# Mutating a nanobody against a Sphingomicrobium DUF1318 protein

The starting design is a 115-residue nanobody that the model cannot place confidently on its target, a DUF1318 domain-containing protein from Sphingomicrobium. All structures and effects described here come from prediction, and none has been measured.

Target sequence: MIGALFLLAAQSATPAGLVGEAIAKGQVGERYDGYLDFVATPEDALRRAVRDINIRRRLLYGQLAERRSVAPREVGITAGCNLMARTPEKGWYQLPEGWQRRAPGQPVALPDYCGAVAGGAR

Starting nanobody: QVQLVESGGALVQPGGSLRLSCAASGFDLVLNDMRWYRQAPGKEREWVAGMKALSLSTSYEDSVKGRFTISRDDARNTVYLQMNSLKPEDTAVYYCNVYYGRDYWGQGTQVTVSS

Here is the predicted structure of the unmutated complex.
């Protein structure tokens, strides 16, 4: 029984799965500029998973920025609007003013500049 | 301008497979949540599958789990729905969808599963 639990945890601990669990637990949140950050001090595996995702995001934002002739920061902020909007109820997202928590039963309170690009329900 | 164009719908026999495509323009689909819906004759449009931005997760309506797979090709700015083990109940017009300030829909592609 204990051995089976360890095997299941190890097989399900992909970087994306690990980060998804951390977001659901309120340990990780989306920043307004399109990068993940830690609400609470992470274990090493989570720290590495988030770092690797952020590296890949930085590369993607640079590529998209070049195609659009805009700064990578503008692409990151656009992505951030959509990513913050998916914060689960009671989850955390980060604005320049600091960490915010999504109130149960309410949508994420996105900045006004997100109106044109903010993600919708469903 | 945002545009979605579905293709790949066809007539297939029960148990067959089909791959739908949704080509996107006017936005980068990798940065947005992409969804597949379907509408059978006389029924409301229903959600089928979704892929969150940056492939953070995929999700499926219960009746298609294990048979349908959503995926994407970032170079082509295209999202796919691989449909296996098709059933007559899967007969519908299939639509892709993105929310980009408002909901955008494609024109739909007809899937018909019949002997």
């Amino acid at each position: 029984m204990i051995g089976a639990l360890f095997l299941l945890a190890a097989q399900s601990a992909t970087p994306a799965g690990l980060v998804g669990e951390a977001i659901a637990k309120g340990q990780v949140g989306e920043r307004y500029d399109g990068y993940l950050d830690f609400v609470a001090t992470p274990e090493d595996a989570l720290r590495r998973a988030v770092r690797d995702i952020n590296i890949r995001r930085r590369l993607l934002y640079g590529q998209l920025a070049e195609r659009r002739s805009v700064a990578p920061r503008e692409v990151g902020i656009t992505a951030g609007c959509n990513l913050m909007a998916r914060t689960p109820e009671k989850g955390w997202y980060q604005l320049p003013e600091g960490w915010q928590r999504r109130a149960p039963g309410q949508p994420v309170a996105l900045p006004d500049y997100c109106g044109a690009v903010a993600g919708g329900a469903r | 301008q945002v545009q979605l164009v579905e293709s790949g719908g066809a007539l297939v026999q029960p148990g067959g497979s089909l791959r739908l495509s949704c080509a996107a323009s006017g936005f980068d689909l990798v940065l947005n949540d992409m969804r597949w819906y379907r509408q059978a004759p006389g029924k409301e449009r229903e959600w089928v599958a979704g892929m969150k931005a940056l492939s953070l997760s995929t999700s499926y309506e219960d009746s298609v789990k294990g048979r349908f797979t959503i995926s994407r090709d970032d170079a082509r700015n295209t999202v796919y729905l691989q449909m296996n083990s098709l059933k007559p109940e899967d007969t519908a017009v299939y639509y892709c969808n993105v929310y980009y300030g408002r909901d955008y829909w494609g024109q739909g592609t007809q899937v018909t599963v019949s002997s």

Numbering is sequential along each chain, without an antibody scheme. Mutations are always in the nanobody, and each variant is compared with the parent sequence, the best design up to that point.

## D28E, L31E, D33F and Y99F

This variant changes Asp28, Leu31 and Asp33 in CDR1 and Tyr99 in CDR3, none of which has a known partner. It underperforms in silico and is dropped. Its placement is also uncertain, so contacts offer no explanation.

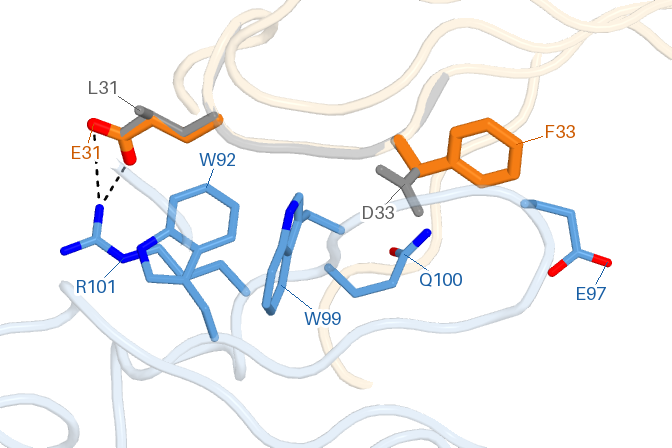
L31E and D33F near target Trp92, Glu97, Trp99 and Arg101, with the parent laid onto the variant's pose (old side chains gray, new ones orange, target residues blue). Here and below, any dashes link polar atoms that lie close in one sampled model; some don't hold up in repeat predictions, and the text doesn't count them.

## K52E

Lys52 in CDR2, also without a known partner, has its charge reversed. The modelled interaction gets stronger, and the variant becomes the parent sequence. A defined pose emerges, with Glu52 packing against target Arg86 and forming a salt bridge. A lysine would probably repel that arginine.

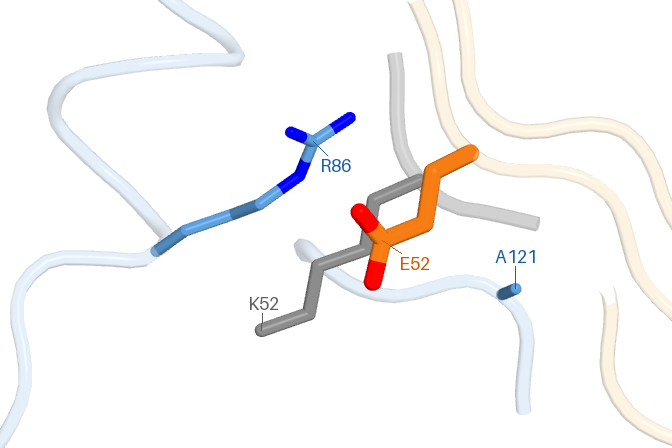
K52E with target Arg86 and Ala121.

## A53G

Ala53 in CDR2 hydrogen-bonds through its backbone to target Arg86, and this mutation removes its methyl group. By the model, the variant is far less likely to bind, so alanine stays. The pose becomes unreliable. Glycine could make the same bond, but its flexibility may loosen the loop.

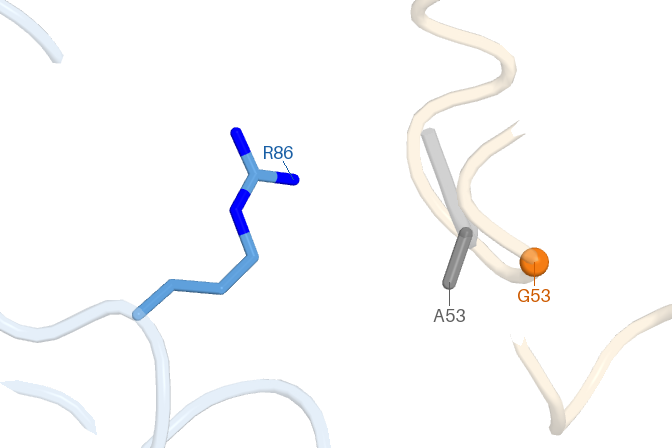
A53G with target Arg86.

## N32Y and G101R

Asn32 in CDR1 hydrogen-bonds to target Asn82, while Gly101 in CDR3 grazes target Ala116. The pair of mutations is predicted to stabilize the complex and is carried forward. Tyr32 packs against Asn82, and Arg101 still only brushes Ala116. The ring's broader surface may help, but the two effects cannot be separated.

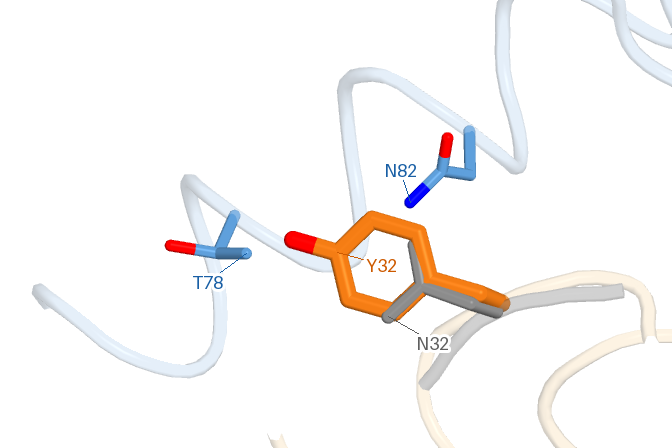
N32Y with target Thr78 and Asn82.

## D28W, V30F, A53W and R101F

Aromatics replace Asp28, which rests on target Leu64 and pairs with Arg68; Val30, which lies against target Leu60; Ala53, with its backbone bond to target Arg86; and Arg101, at the edge of the interface. The modelled interaction gets much weaker, and the parent sequence stands. No dependable pose remains. Crowding and the missing salt bridge are both plausible causes.

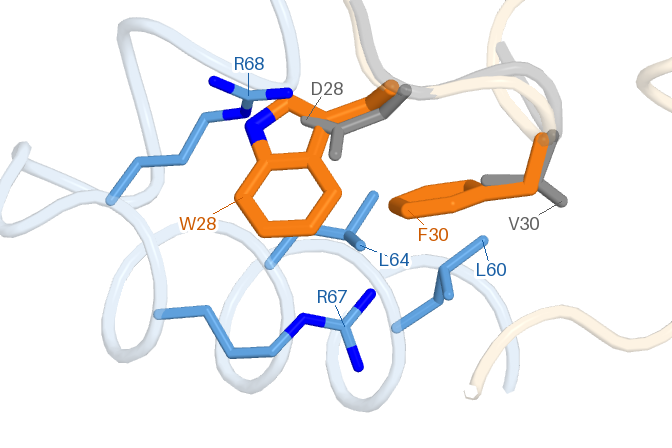
D28W and V30F near target Leu60, Leu64 and Arg68, with the variant laid onto the parent's pose.

## D28Y, V30I, G50H and Y99W

Asp28 and Val30 hold the same contacts. Gly50 in CDR2 skims target Ala121, and Tyr99 covers the target loop from Ala116 to Ala118. Mutating all four is predicted to destabilize the complex severely, and nothing is kept. The model cannot settle on a placement, which leaves each mutation's share unknown.

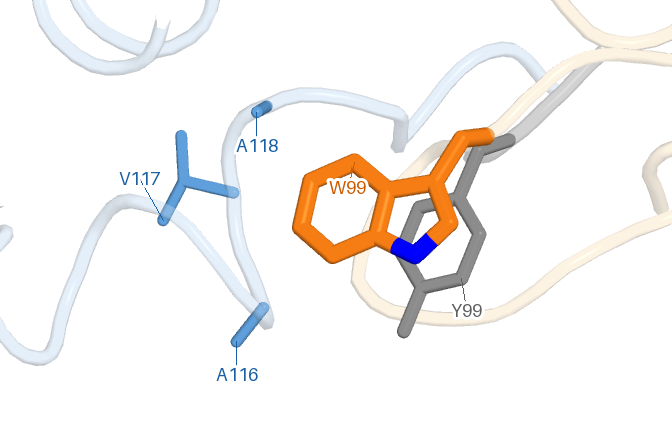
Y99W with target Ala116, Val117 and Ala118.

## D33E, G50Y and Y99D

Asp33 forms a salt bridge with target Arg86 and both touches and hydrogen-bonds to Gly120. It is mutated along with Gly50 and Tyr99, which sit by the same target loop. The variant underperforms in silico and is set aside.

The nanobody shifts. Glu33 still pairs with Arg86, but Tyr50 finds no steady partner and Asp99 only grazes target Asn82 and Arg86. Nanobody Glu52 and Ala53 lose their hold on Arg86, while nanobody Arg35 approaches its like charge, all of which probably contributes.

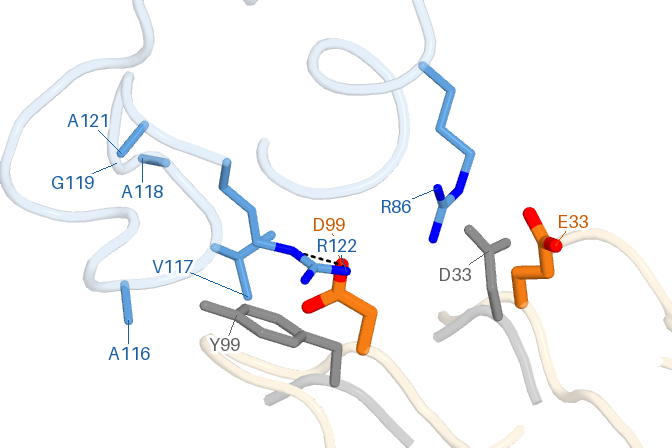
Y99D and D33E with target Arg86 and the Ala116 to Arg122 region.

## L29V, V30I and L54V

In CDR1, Leu29 has no steady target contact and Val30 meets target Leu60. Leu54 in CDR2 lies against target Tyr61, Ala79 and Leu83. With these conservative swaps, the variant outperforms in silico and becomes the parent sequence.

Val29 stays clear of the target, Ile30 keeps Leu60, and Val54 meets Arg57, Tyr61 and Leu83. Nanobody Leu31 also reaches target Thr78. The group may simply fit the helices more snugly.

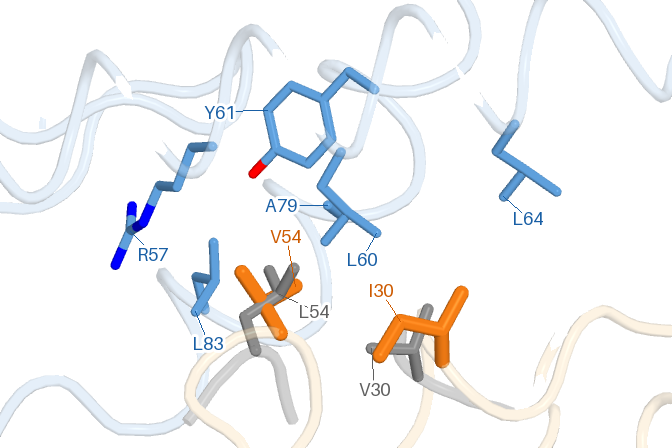
L54V and V30I with target Arg57, Leu60, Tyr61 and Leu83.

## L31F

Leu31 nestles among target Leu64, Val75 and Thr78, and its backbone hydrogen-bonds to Asn82. Phenylalanine makes the modelled interaction much weaker, so leucine is retained.

Phe31 keeps those contacts and adds Ala79, but nanobody Asp33 and Arg35 lose contacts at target Gly120 and Ala121. The ring may be too bulky to sit here without disturbing its neighbors. Touching more residues need not mean fitting better.

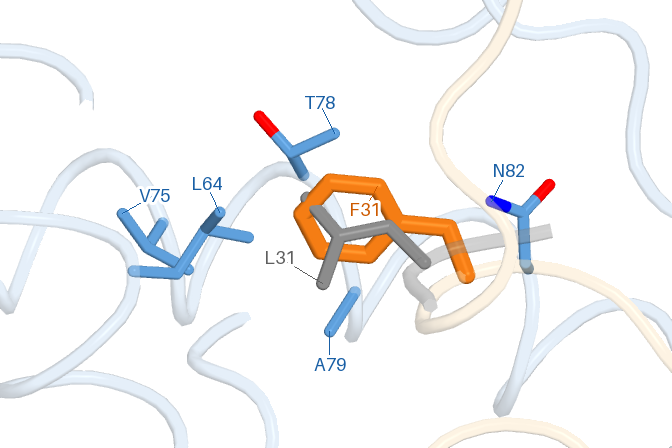
L31F with target Leu64, Val75, Thr78, Ala79 and Asn82.

## Y100S

Tyr100 in CDR3 has no consistent contact with the target. With serine there, the nanobody is more likely to bind, by the model, and the mutation is kept.

Ser100 has no steady partner either. The pose shifts, bringing nanobody Arg101 against target Gly115 and taking Asp33 away from target Gly120 and Ala121. The benefit seems indirect, and the contacts do not clearly explain it.

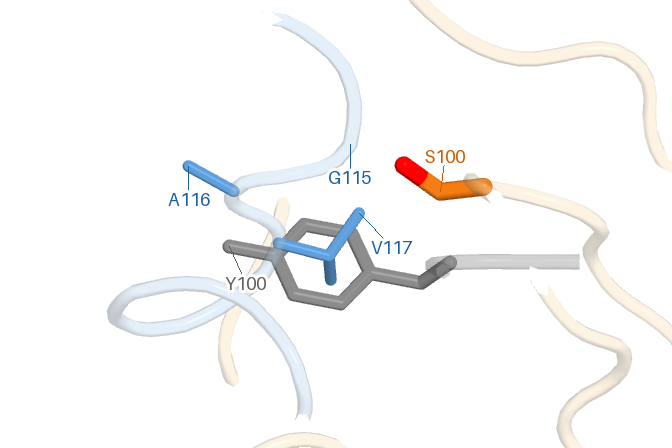
Y100S with target Gly115, Ala116 and Val117.

## R101N

Arg101 now hydrogen-bonds to the backbone of target Pro111 and leans on Gly115. Asparagine is predicted to destabilize the complex and is not adopted. Asn101 merely brushes target Ala118, and nanobody Ala53 loses its bond to target Arg86. The shorter side chain probably lacks the reach of arginine.

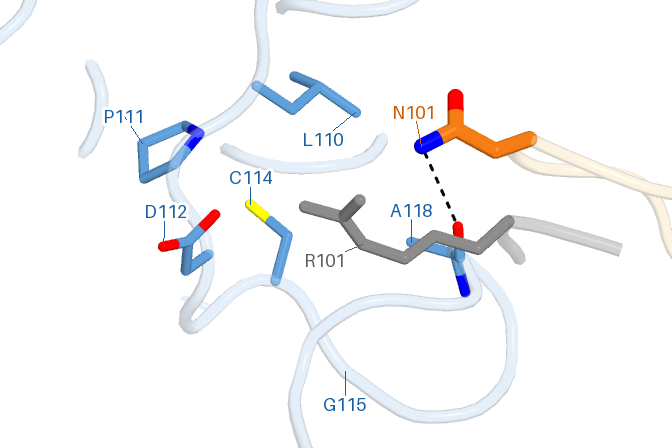
R101N with target Pro111, Gly115 and Ala118.

## D28Y

Asp28, which packs against target Leu64 and forms a salt bridge with Arg68, is mutated alone. The variant underperforms badly in silico and is discarded. Tyr28 touches both residues, and nanobody Asp74 gains a backbone hydrogen bond to Arg68, but these apparently cannot replace the charge pairing.

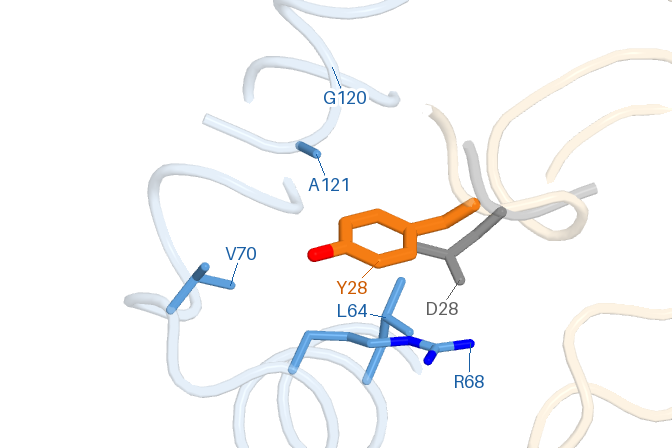
D28Y with target Leu64 and Arg68.

## E52W

Glu52 lies against target Arg86 and forms a salt bridge with it. The modelled interaction gets weaker with tryptophan, so glutamate remains.

In a shifted pose, Trp52 covers target Arg86, Gly120 and Ala121. Nanobody Asp33 and Arg35 gain hydrogen bonds to Gly120, while Arg101 leaves target Gly115. Taken with K52E, this suggests that negative charge serves position 52 better than surface area.

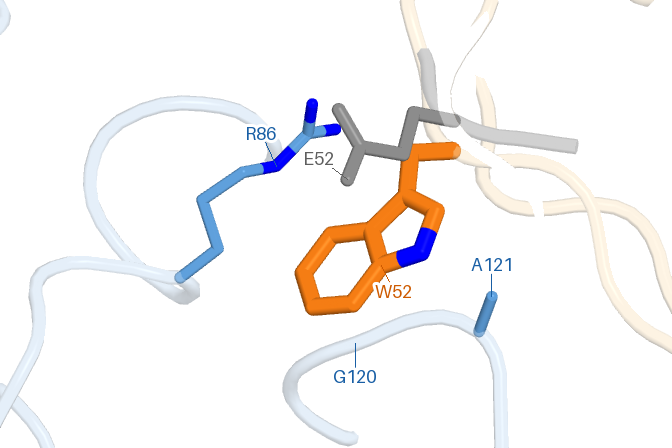
E52W with target Arg86, Gly120 and Ala121.

## D28N

Asp28, still beside target Leu64 and paired with Arg68, becomes a neutral residue of nearly the same shape. The model rates this variant far less likely to bind, and the parent sequence is unchanged. Asn28 hardly touches either residue. Because size is preserved, this is good evidence that the charge matters.

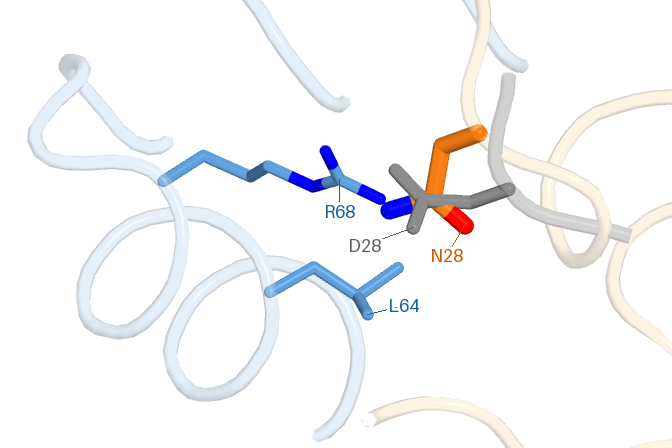
D28N with target Leu64 and Arg68.

## F27V, Y32Q, D33Y and Y99R

Phe27 in CDR1 and Tyr99 have no steady partners in the current pose. Tyr32 rests on target Thr78, Asn82 and Val117, and Asp33 forms a salt bridge with target Arg86. The combined mutations are predicted to stabilize the complex, giving a new parent sequence.

The nanobody repositions. Val27 stays off the target, Gln32 hydrogen-bonds to Asn82, and Arg99 lies along Ala116 to Ala118. Tyr33 hydrogen-bonds to Arg86 and packs against it, Ala118 and Arg122. Nanobody Arg35 and framework Trp47 also engage Arg122, while Ala53 trades its Arg86 bond for contact with target Leu83. A broader hold on the target's tail may offset the lost salt bridge, though no single mutation can be credited.

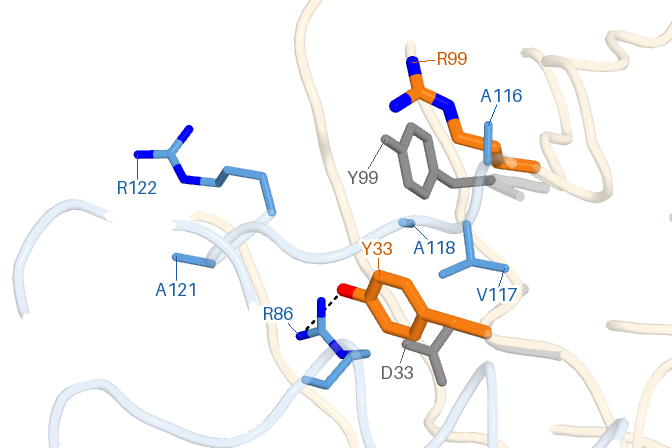
Y99R and D33Y with target Arg86, Ala116 to Ala118 and Arg122.

## D28E, Y33Q, V54I and R101L

On the target, Asp28 pairs with Arg68, Tyr33 spans Arg86, Ala118 and Arg122, Val54 touches Arg57 and Leu83, and Arg101 shares a backbone hydrogen bond with Ala116. Replacing them makes the modelled interaction much weaker, and the variant is dropped. Its pose is unresolved. Losing the tyrosine ring may matter, but so may any of the other changes.

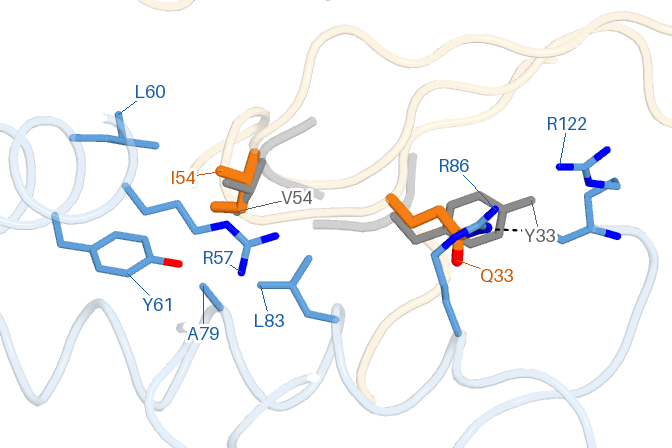
V54I and Y33Q with target Arg57, Leu83, Arg86 and Arg122.

## Q32H and R35D

Gln32 hydrogen-bonds to target Asn82, and Arg35 in CDR1 to the backbone of target Arg122. This variant underperforms by a wide margin in silico, so both residues stay.

His32 preserves the Asn82 bond, but Asp35 has no steady partner. The pose moves, and nanobody Tyr33 loses its Arg86 hydrogen bond and its contacts with Ala118 and Arg122. R35D is the likelier cause, though it is not tested alone.

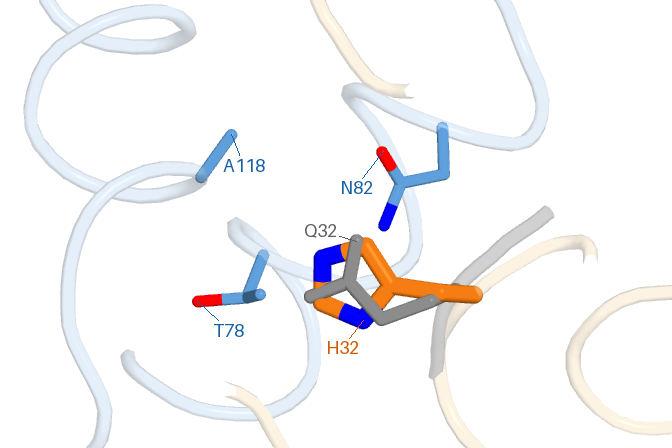
Q32H with target Thr78, Asn82 and Ala118.

## The resulting design

The best design overall is the F27V, Y32Q, D33Y and Y99R variant, which inherits K52E, G101R, L29V, V30I, L54V and Y100S. It has a confidently predicted interface and far outperforms the starting design in silico.

Final nanobody: QVQLVESGGALVQPGGSLRLSCAASGVDVILQYMRWYRQAPGKEREWVAGMEAVSLSTSYEDSVKGRFTISRDDARNTVYLQMNSLKPEDTAVYYCNVRSRRDYWGQGTQVTVSS

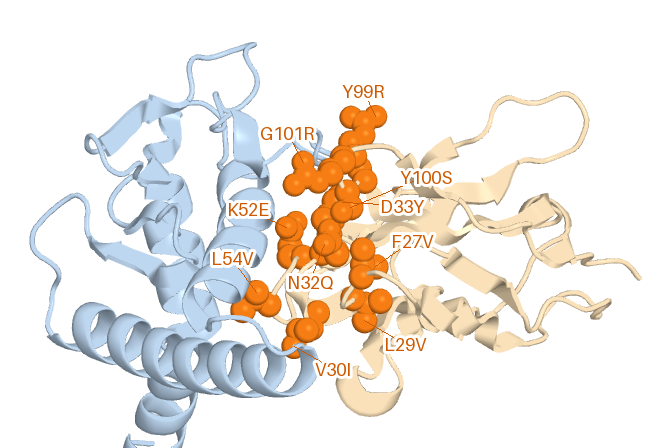
The whole final complex, with the target pale blue, the nanobody pale orange and side chains that differ from the start as orange spheres.

## What this target wants from a binder

The predictions favor acidic partners for the target's helical arginines: Asp28 for Arg68 and Glu52 for Arg86. Across the helical surface they favor modest aliphatic side chains, with Ile30 on target Leu60, Leu31 among Leu64, Val75 and Thr78, and Ala53 and Val54 on Leu83. Polar Gln32 supplies a hydrogen bond to target Asn82, although tyrosine also appears in an improved variant.

Along the target's tail, the favored arrangement has Tyr33 bridging Arg86 and Arg122, Arg35 and Trp47 holding Arg122, and long arginines at 99 and 101 beside Ala116 to Ala118. Small Ser100 is preferred to tyrosine despite having no steady contact. Support for positions 30, 32, 33, 35, 54 and 99 comes only from combined mutations, so it is less certain.

The predictions argue against removing the charge at 28 or 52, enlarging Leu31 to phenylalanine, placing glycine at 53, or shortening Arg101 to asparagine. Aromatics at 28, 31 and 52 all touch the target yet lower predicted binding, so matching charge and size appears to matter more there than adding bulk.